# Shaping a minibinder for ribosomal protein uS15

The target was small ribosomal subunit protein uS15.

Target sequence: MTMTKAKKKEVIEKVSAGPNDTGSSSSQVALLTERIQYLSKHLTNNPKDNSSKRGLSLLISKRKSLLSYLERTNKEEYQKLIKQLGLRK

Starting minibinder: DEEEAAKEAFKRFFDSIVVGVPADEAERDAEEFLRRLEGVDLLREAFEFFRLLIELLRRGTRDDRRYSEIVERAYRRLLERYEESEEERRRRGQ

The two are predicted to dock like this:
């Protein structure tokens, strides 16, 4: 479940808007999306893992909060981020 | 072969809802699953995943009637297949 350092760097770089853009909210959303994707695949192969079900629900809620914050405070970055990550509006 | 393809279609549908892809994409994945469901019996595994999907939709980022309708339609279709399967078994005496 824990991402490697190289994977974390790759994910953060994909969502950067420029050389100085390491925005905490955008980076957190990207990392949460990767964790959500991992847990989704894990659960399709291990459907009775209730601990992972609970963890997935918490990650989705946390991403929801960060996306709502980003949409309110920097809509341009929000729209760029959801397009880059392939998320619904 | 057909059963495995239906399982993969369900996993793709599940992932679409969980990750939160655009609704048009999630609907395409649901339609593919529903199409493949007609030829196979995926009842028990699918029910556990649908319980999880419903729970996750209640905790999701946004209320989205389209997502709820997609999941509800697929769930009703699964129930209909289950009821049809149980009726077939009763008629055979199994």
């Amino acid at each position: 479940m824990t991402m490697t350092k190289a994977k974390k760097k790759e994910v953060i770089e994909k969502v950067s808007a420029g050389p100085n853009d390491t925005g905490s909210s955008s980076s957190q959303v990207a990392l949460l999306t990767e964790r959500i994707q991992y847990l989704s695949k894990h659960l399709t192969n291990n459907p009775k893992d209730n601990s992972s079900k609970r963890g997935l629900s918490l990650l989705i809620s946390k991403r929801k909060s960060l996306l709502s914050y980003l949409e309110r405070t920097n809509k341009e970055e929000y729209q760029k981020l959801i397009k880059q990550l392939g998320l619904r509006k | 072969d057909e059963e495995e393809a239906a399982k993969e279609a369900f996993k793709r549908f599940f992932d679409s809802i969980v990750v939160g892809v655009p609704a048009d994409e999630a609907e395409r994945d649901a339609e593919e699953f529903l199409r493949r469901l007609e030829g196979v019996d995926l009842l028990r595994e699918a029910f556990e995943f649908f319980r999880l999907l419903i729970e996750l939709l209640r905790r999701g980022t946004r209320d989205d009637r389209r997502y709820s309708e997609i999941v509800e339609r697929a769930y009703r279709r699964l129930l209909e297949r289950y009821e049809e399967s149980e009726e077939e078994r009763r008629r055979r005496g199994q």

Every structure here was modelled, and every binding outcome is a prediction drawn from those models, not a measurement.

## The hydrophobic faces of helices 1 and 3

The first round tried F14L, and predicted binding was far weaker. Phe14, in the binder's helix 1, had rested against target Ser40 and Thr44. With leucine there, the binder could not be placed reliably on the target. Both side chains are hydrophobic, so the broad, flat ring was probably what mattered.

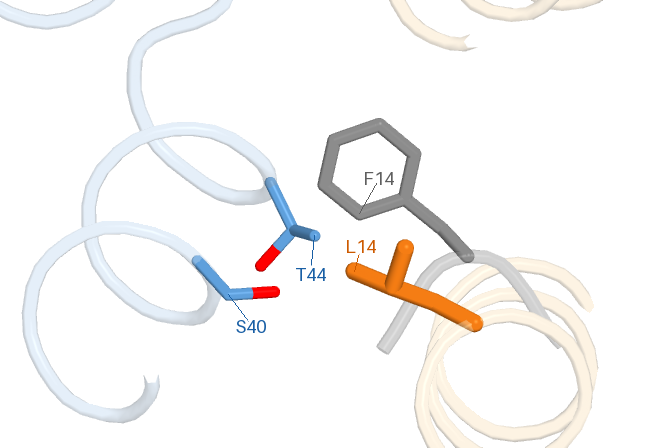
F14L beside target Ser40 and Thr44, with the old side chain in gray, the new one in orange and target residues in blue. Throughout, dashed lines are the polar contacts of just the one model drawn; the text counts only contacts that most of the models share.

Next came L56W in helix 3, and the modelled interface deteriorated sharply. The binder's Leu56 had lain against the target's own Leu56, whereas the tryptophan variant found no convincing position. A bulky indole may simply not fit where the two leucines met.

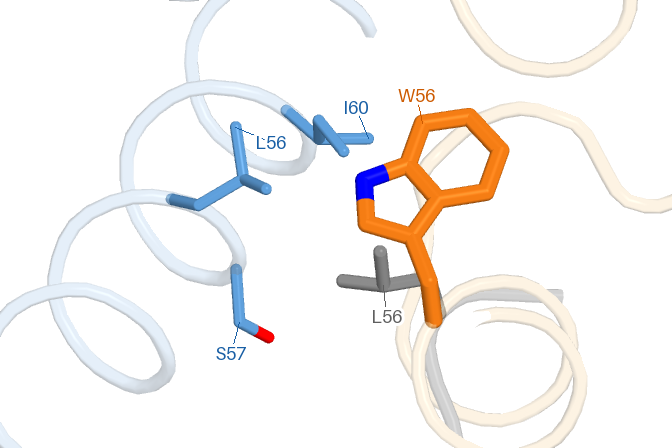
The binder's L56W swap, with target Leu56, Ser57 and Ile60.

L52S, one turn earlier in that helix, was predicted to be beneficial and replaced the starting design as the running best. Binder Leu52 had leaned on target Lys53, while the small serine only grazed Lys53 and Pro47. Binder Leu53 now settled against target Thr44 and Pro47, and binder Asp63 formed a salt bridge with target Lys64.

In exchange, binder Arg59 and Asp64 lost their packing against target Ser57 and Arg88 respectively, and binder Arg62 lost its hydrogen bond to the backbone of target Lys89. Removing bulk may have let helix 3 seat itself more favorably.

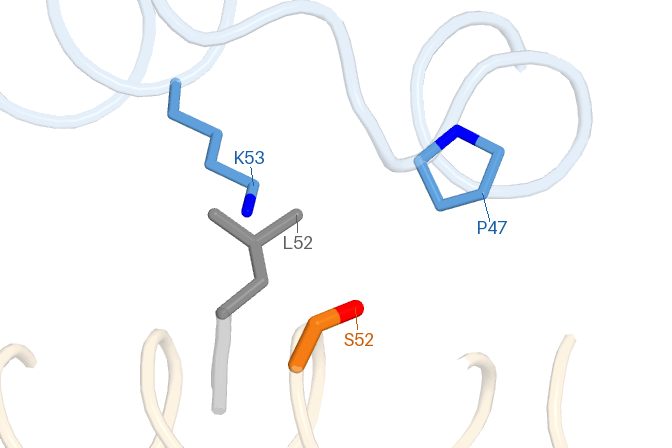
L52S, with target Pro47 and Lys53.

## Around target Arg88 and Thr44

With Ser52 in place, G20T was predicted to bind much more weakly. Binder Gly20, in the loop after helix 1, had shared a backbone-to-backbone hydrogen bond with target Arg88, but the variant gave no trustworthy complex. Threonine branches right next to the backbone, which may have disfavored the loop shape needed for that bond.

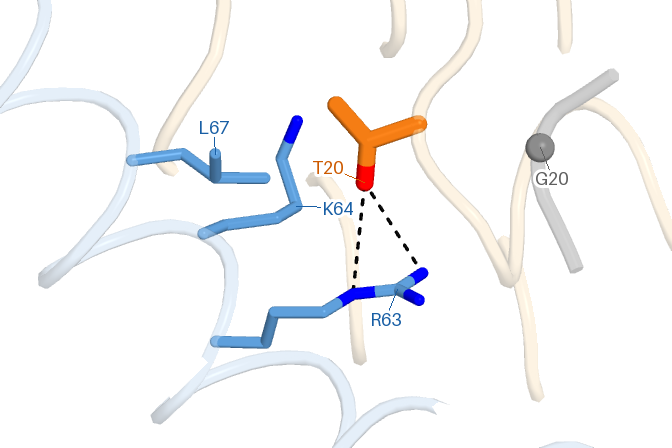
G20T, with target Arg63, Lys64 and Leu67.

R66V, in helix 4, was predicted to be strongly deleterious. Binder Arg66 had only brushed target Arg88, yet valine left the binder's placement uncertain. So faint a contact does not explain the result, though valine's poor fit to helices could have contributed.

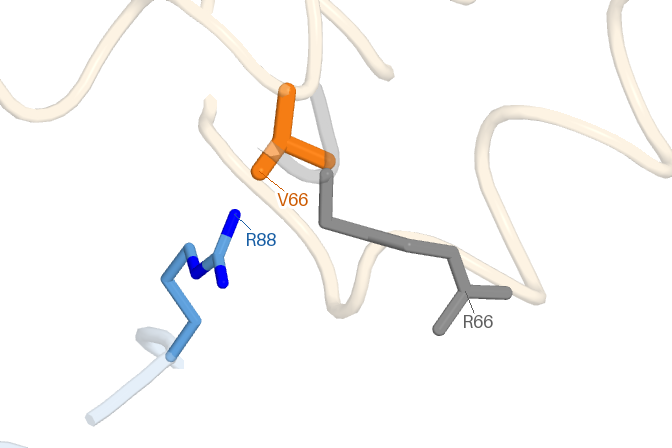
R66V near target Arg88.

The next round made F49Y in helix 3, and the modelled interface improved greatly. In the running best, binder Phe49 had sat against target Pro47. Tyrosine kept that contact, pressed against target Thr44 too and formed a hydrogen bond to its backbone. The added hydroxyl probably anchored the ring without giving up any aromatic surface. The running best now carried L52S/F49Y.

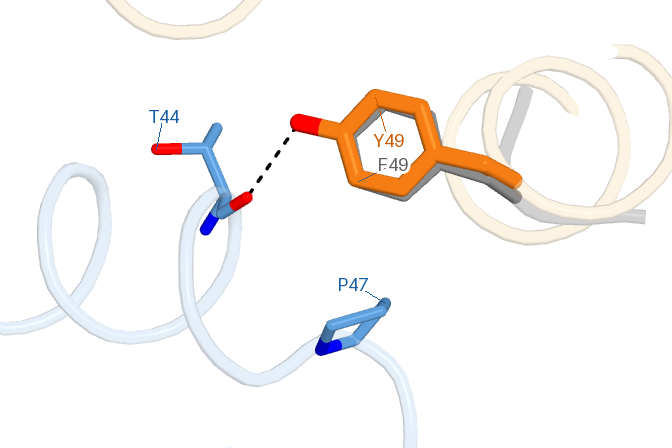
F49Y, with target Thr44 and Pro47.

D64Q made predicted binding far weaker. From the loop between helices 3 and 4, binder Asp64 had formed a salt bridge with target Arg88. Glutamine, longer and uncharged, kept no consistent contact with the target, and the binder shifted position. The charge pair seems to have helped hold this version of the design in place.

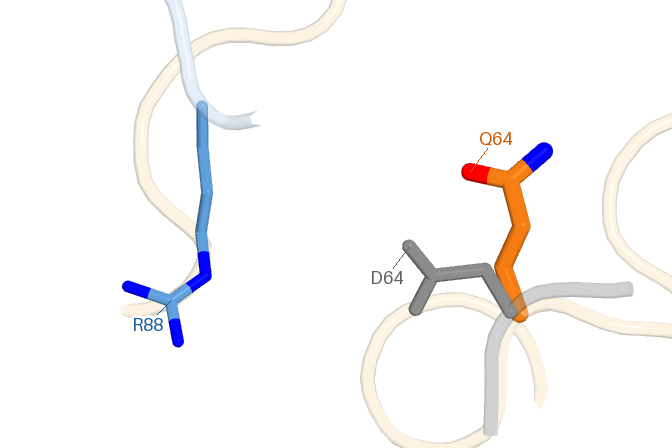
D64Q near target Arg88.

## Helix 3 and the binder's loops

With L53V, the modelled interface deteriorated badly. Binder Leu53, in helix 3, had been nestled against target Thr44 and Pro47 since the L52S swap, and the valine variant had no dependable binding position. Valine is also hydrophobic, but it is shorter and less at home in a helix, so it may have failed to reach that patch.

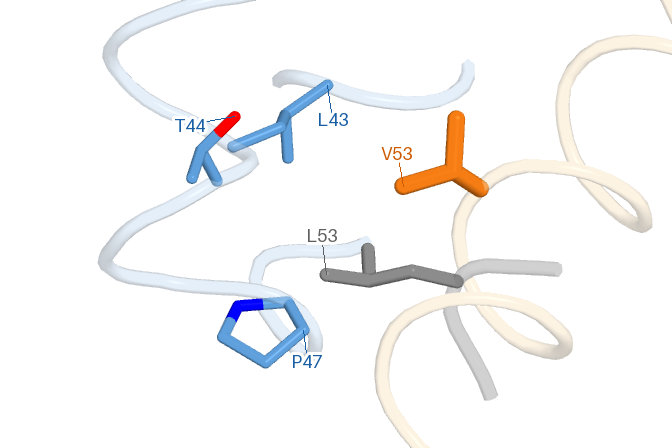
L53V, with target Leu43, Thr44 and Pro47.

The loop swap D63N was predicted to bind far more weakly. By this stage binder Asp63 made only glancing contact with target Lys64, yet with asparagine the whole complex became uncertain. The two side chains are similar in shape, which points tentatively to the lost negative charge, since attraction to a lysine can act without close contact.

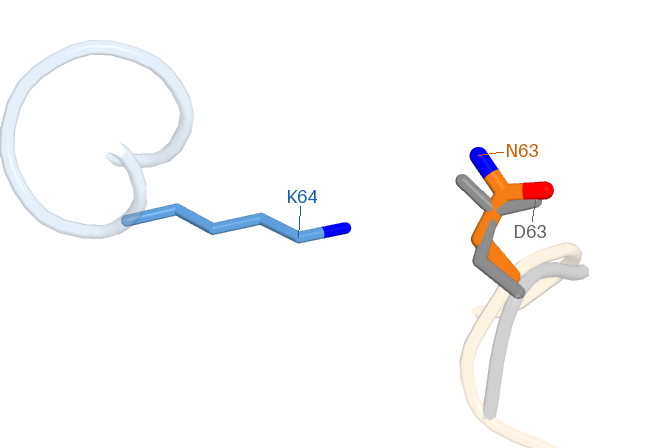
D63N near target Lys64.

P22L, in the loop after helix 1, was predicted to be highly deleterious. Proline and leucine both just skimmed target Gly86, Leu87 and Arg88, so the contacts offer no explanation. Proline restricts the backbone, and its contribution may have been to stiffen the binder's loop.

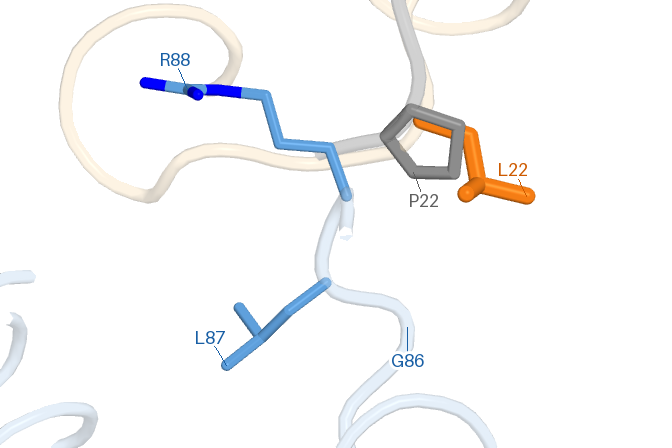
P22L, with target Gly86, Leu87 and Arg88.

Back in helix 3, L53N gave much weaker predicted binding. Where binder Leu53 had covered target Thr44 and Pro47, asparagine produced no credible docking arrangement. It is roughly leucine's shape but polar. Taken with the valine result, this suggests that the position needs both reach and a nonpolar surface.

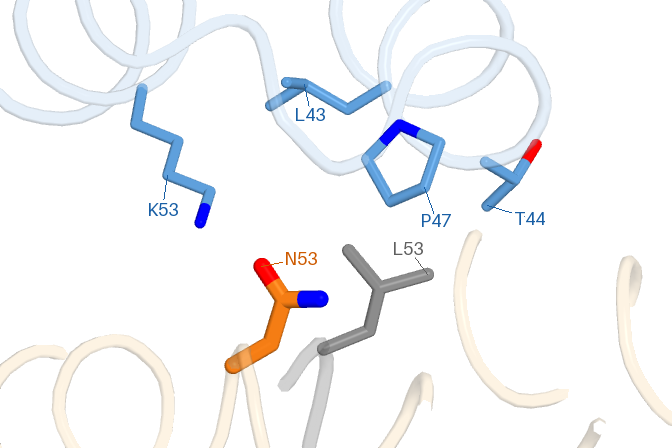
The binder's L53N swap, with target Leu43, Thr44, Pro47 and Lys53.

## Along helix 1

Under K11Q, the modelled interface deteriorated steeply. Binder Lys11 had lain along target Thr44 and hydrogen-bonded to target Asn45, while the glutamine variant could not be positioned with any certainty. Lysine offers a long hydrocarbon stem and a charged tip, and the shorter, neutral glutamine may have been unable to serve both contacts.

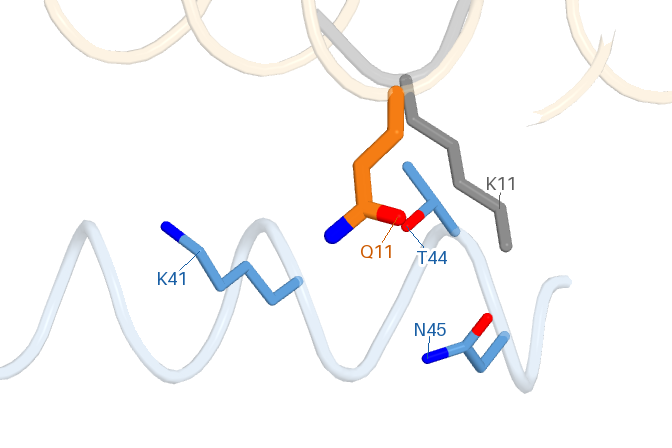
K11Q, with target Lys41, Thr44 and Asn45.

V19Q, at the end of helix 1, was predicted to bind much more weakly. Like valine, the new glutamine sat against target Gln37 and used its backbone to hydrogen-bond to target Arg63. It even added a hydrogen bond to Gln37, but neighboring binder Val18 lost its contact with target Ser40. These changes hardly account for so large a drop. Possibly the new bond did not repay the cost of taking a polar group out of water.

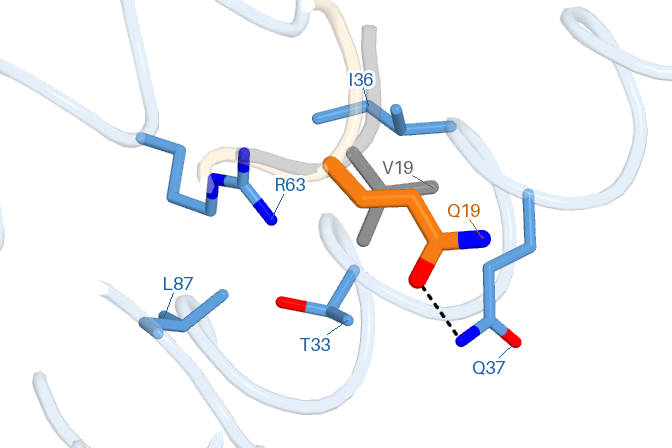
V19Q, with target Thr33, Ile36, Gln37, Arg63 and Leu87.

## Near target Lys53, Ile60 and Arg88

G60L, near the end of helix 3, was predicted to bind more tightly. Binder Gly60 had made no lasting contact with the target, whereas leucine reached target Ser57 and Ile60. It probably covered nonpolar surface that had gone unused, and it may also have steadied the helix. The running best became L52S/F49Y/G60L.

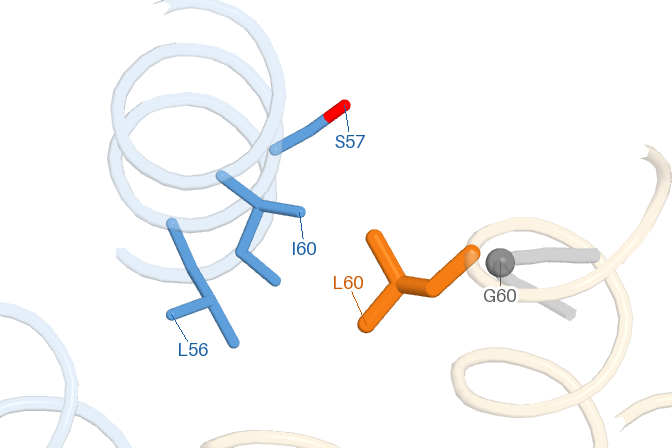
G60L, with target Leu56, Ser57 and Ile60.

The following round tried G20E, which was predicted to be neutral and was not kept. Glutamate preserved the backbone hydrogen bond with target Arg88 and added a salt bridge to it, while binder Pro22 gained contact with target Lys89. However, binder Asp64 lost its own bridge to Arg88, and binder Phe14 and Val18 drew away from target Leu43 and Ser40 respectively.

The gains and losses apparently cancelled, with one acid replacing another at the same arginine. Binder position 20 could evidently hold a side chain, so threonine's problem was more likely its shape.

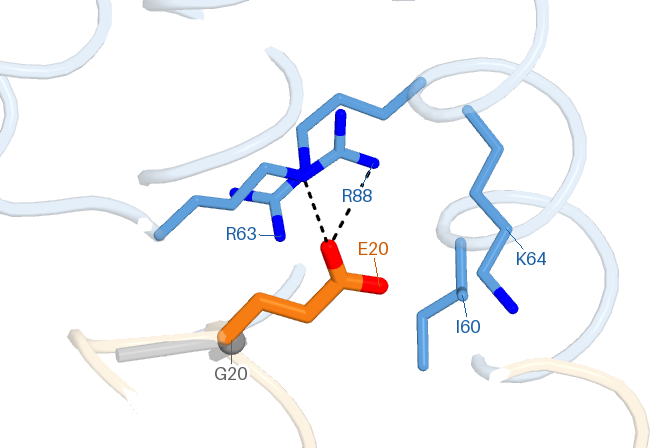
G20E, with target Ile60, Arg63, Lys64 and Arg88.

R59N, in helix 3, left predicted binding essentially unchanged. Binder Arg59 had placed its positive charge near that of target Lys53, and asparagine made no persistent target contact. Removing the like-charge pairing brought no clear benefit, perhaps because water already screened it. The running best kept its arginine.

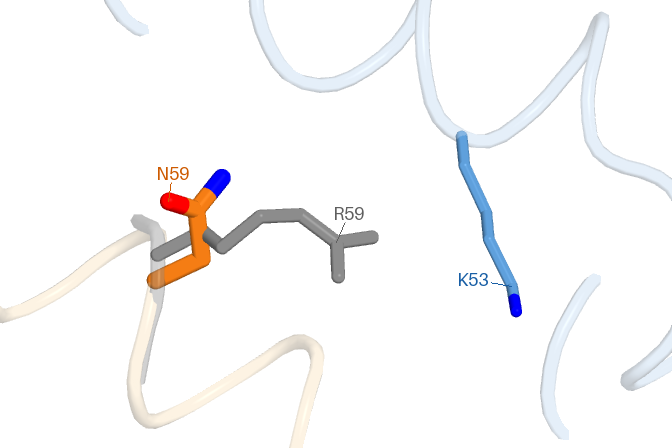
R59N near target Lys53.

## The whole interface

The best design overall carried L52S/F49Y/G60L. It was predicted to bind far more tightly than the starting design, and its interface was modelled with confidence.

Final sequence: DEEEAAKEAFKRFFDSIVVGVPADEAERDAEEFLRRLEGVDLLREAFEYFRSLIELLRRLTRDDRRYSEIVERAYRRLLERYEESEEERRRRGQ

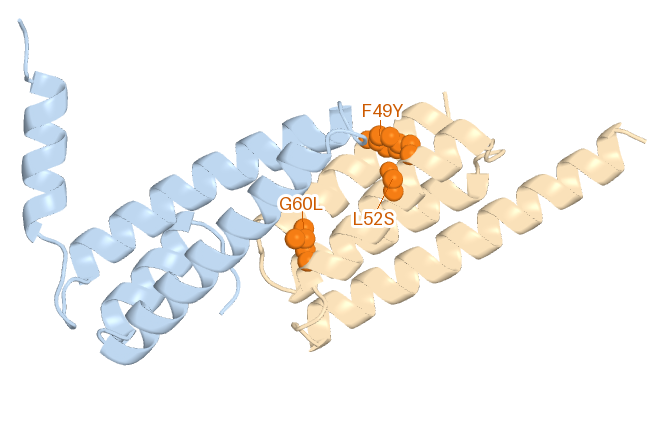
The final complex, with the target in pale blue, the binder in pale orange and the side chains changed by L52S/F49Y/G60L as orange spheres.

The predictions favor a binder that covers the target's Ser40, Leu43, Thr44 and Pro47 patch with well-fitted side chains: phenylalanine at binder position 14, leucine at 53 and a hydrogen-bonding tyrosine at 49. Lysine at 11 extends that contact to target Asn45. Further along helix 3, they favor a small serine at 52, leucine at 56, and leucine at 60 to reach target Ser57 and Ile60.

They also favor acidic side chains near target Lys64 and Arg88, supplied here by binder Asp63 and Asp64, though a second acid aimed at Arg88 added nothing. Binder Val19, Pro22 and Arg66 appear worth keeping for less obvious reasons, while position 59 accepted either arginine or asparagine. In the binder, the predictions argue against a very bulky residue at 56, a shorter or polar one at 53, threonine at 20, and neutral amides in place of the loop's acids.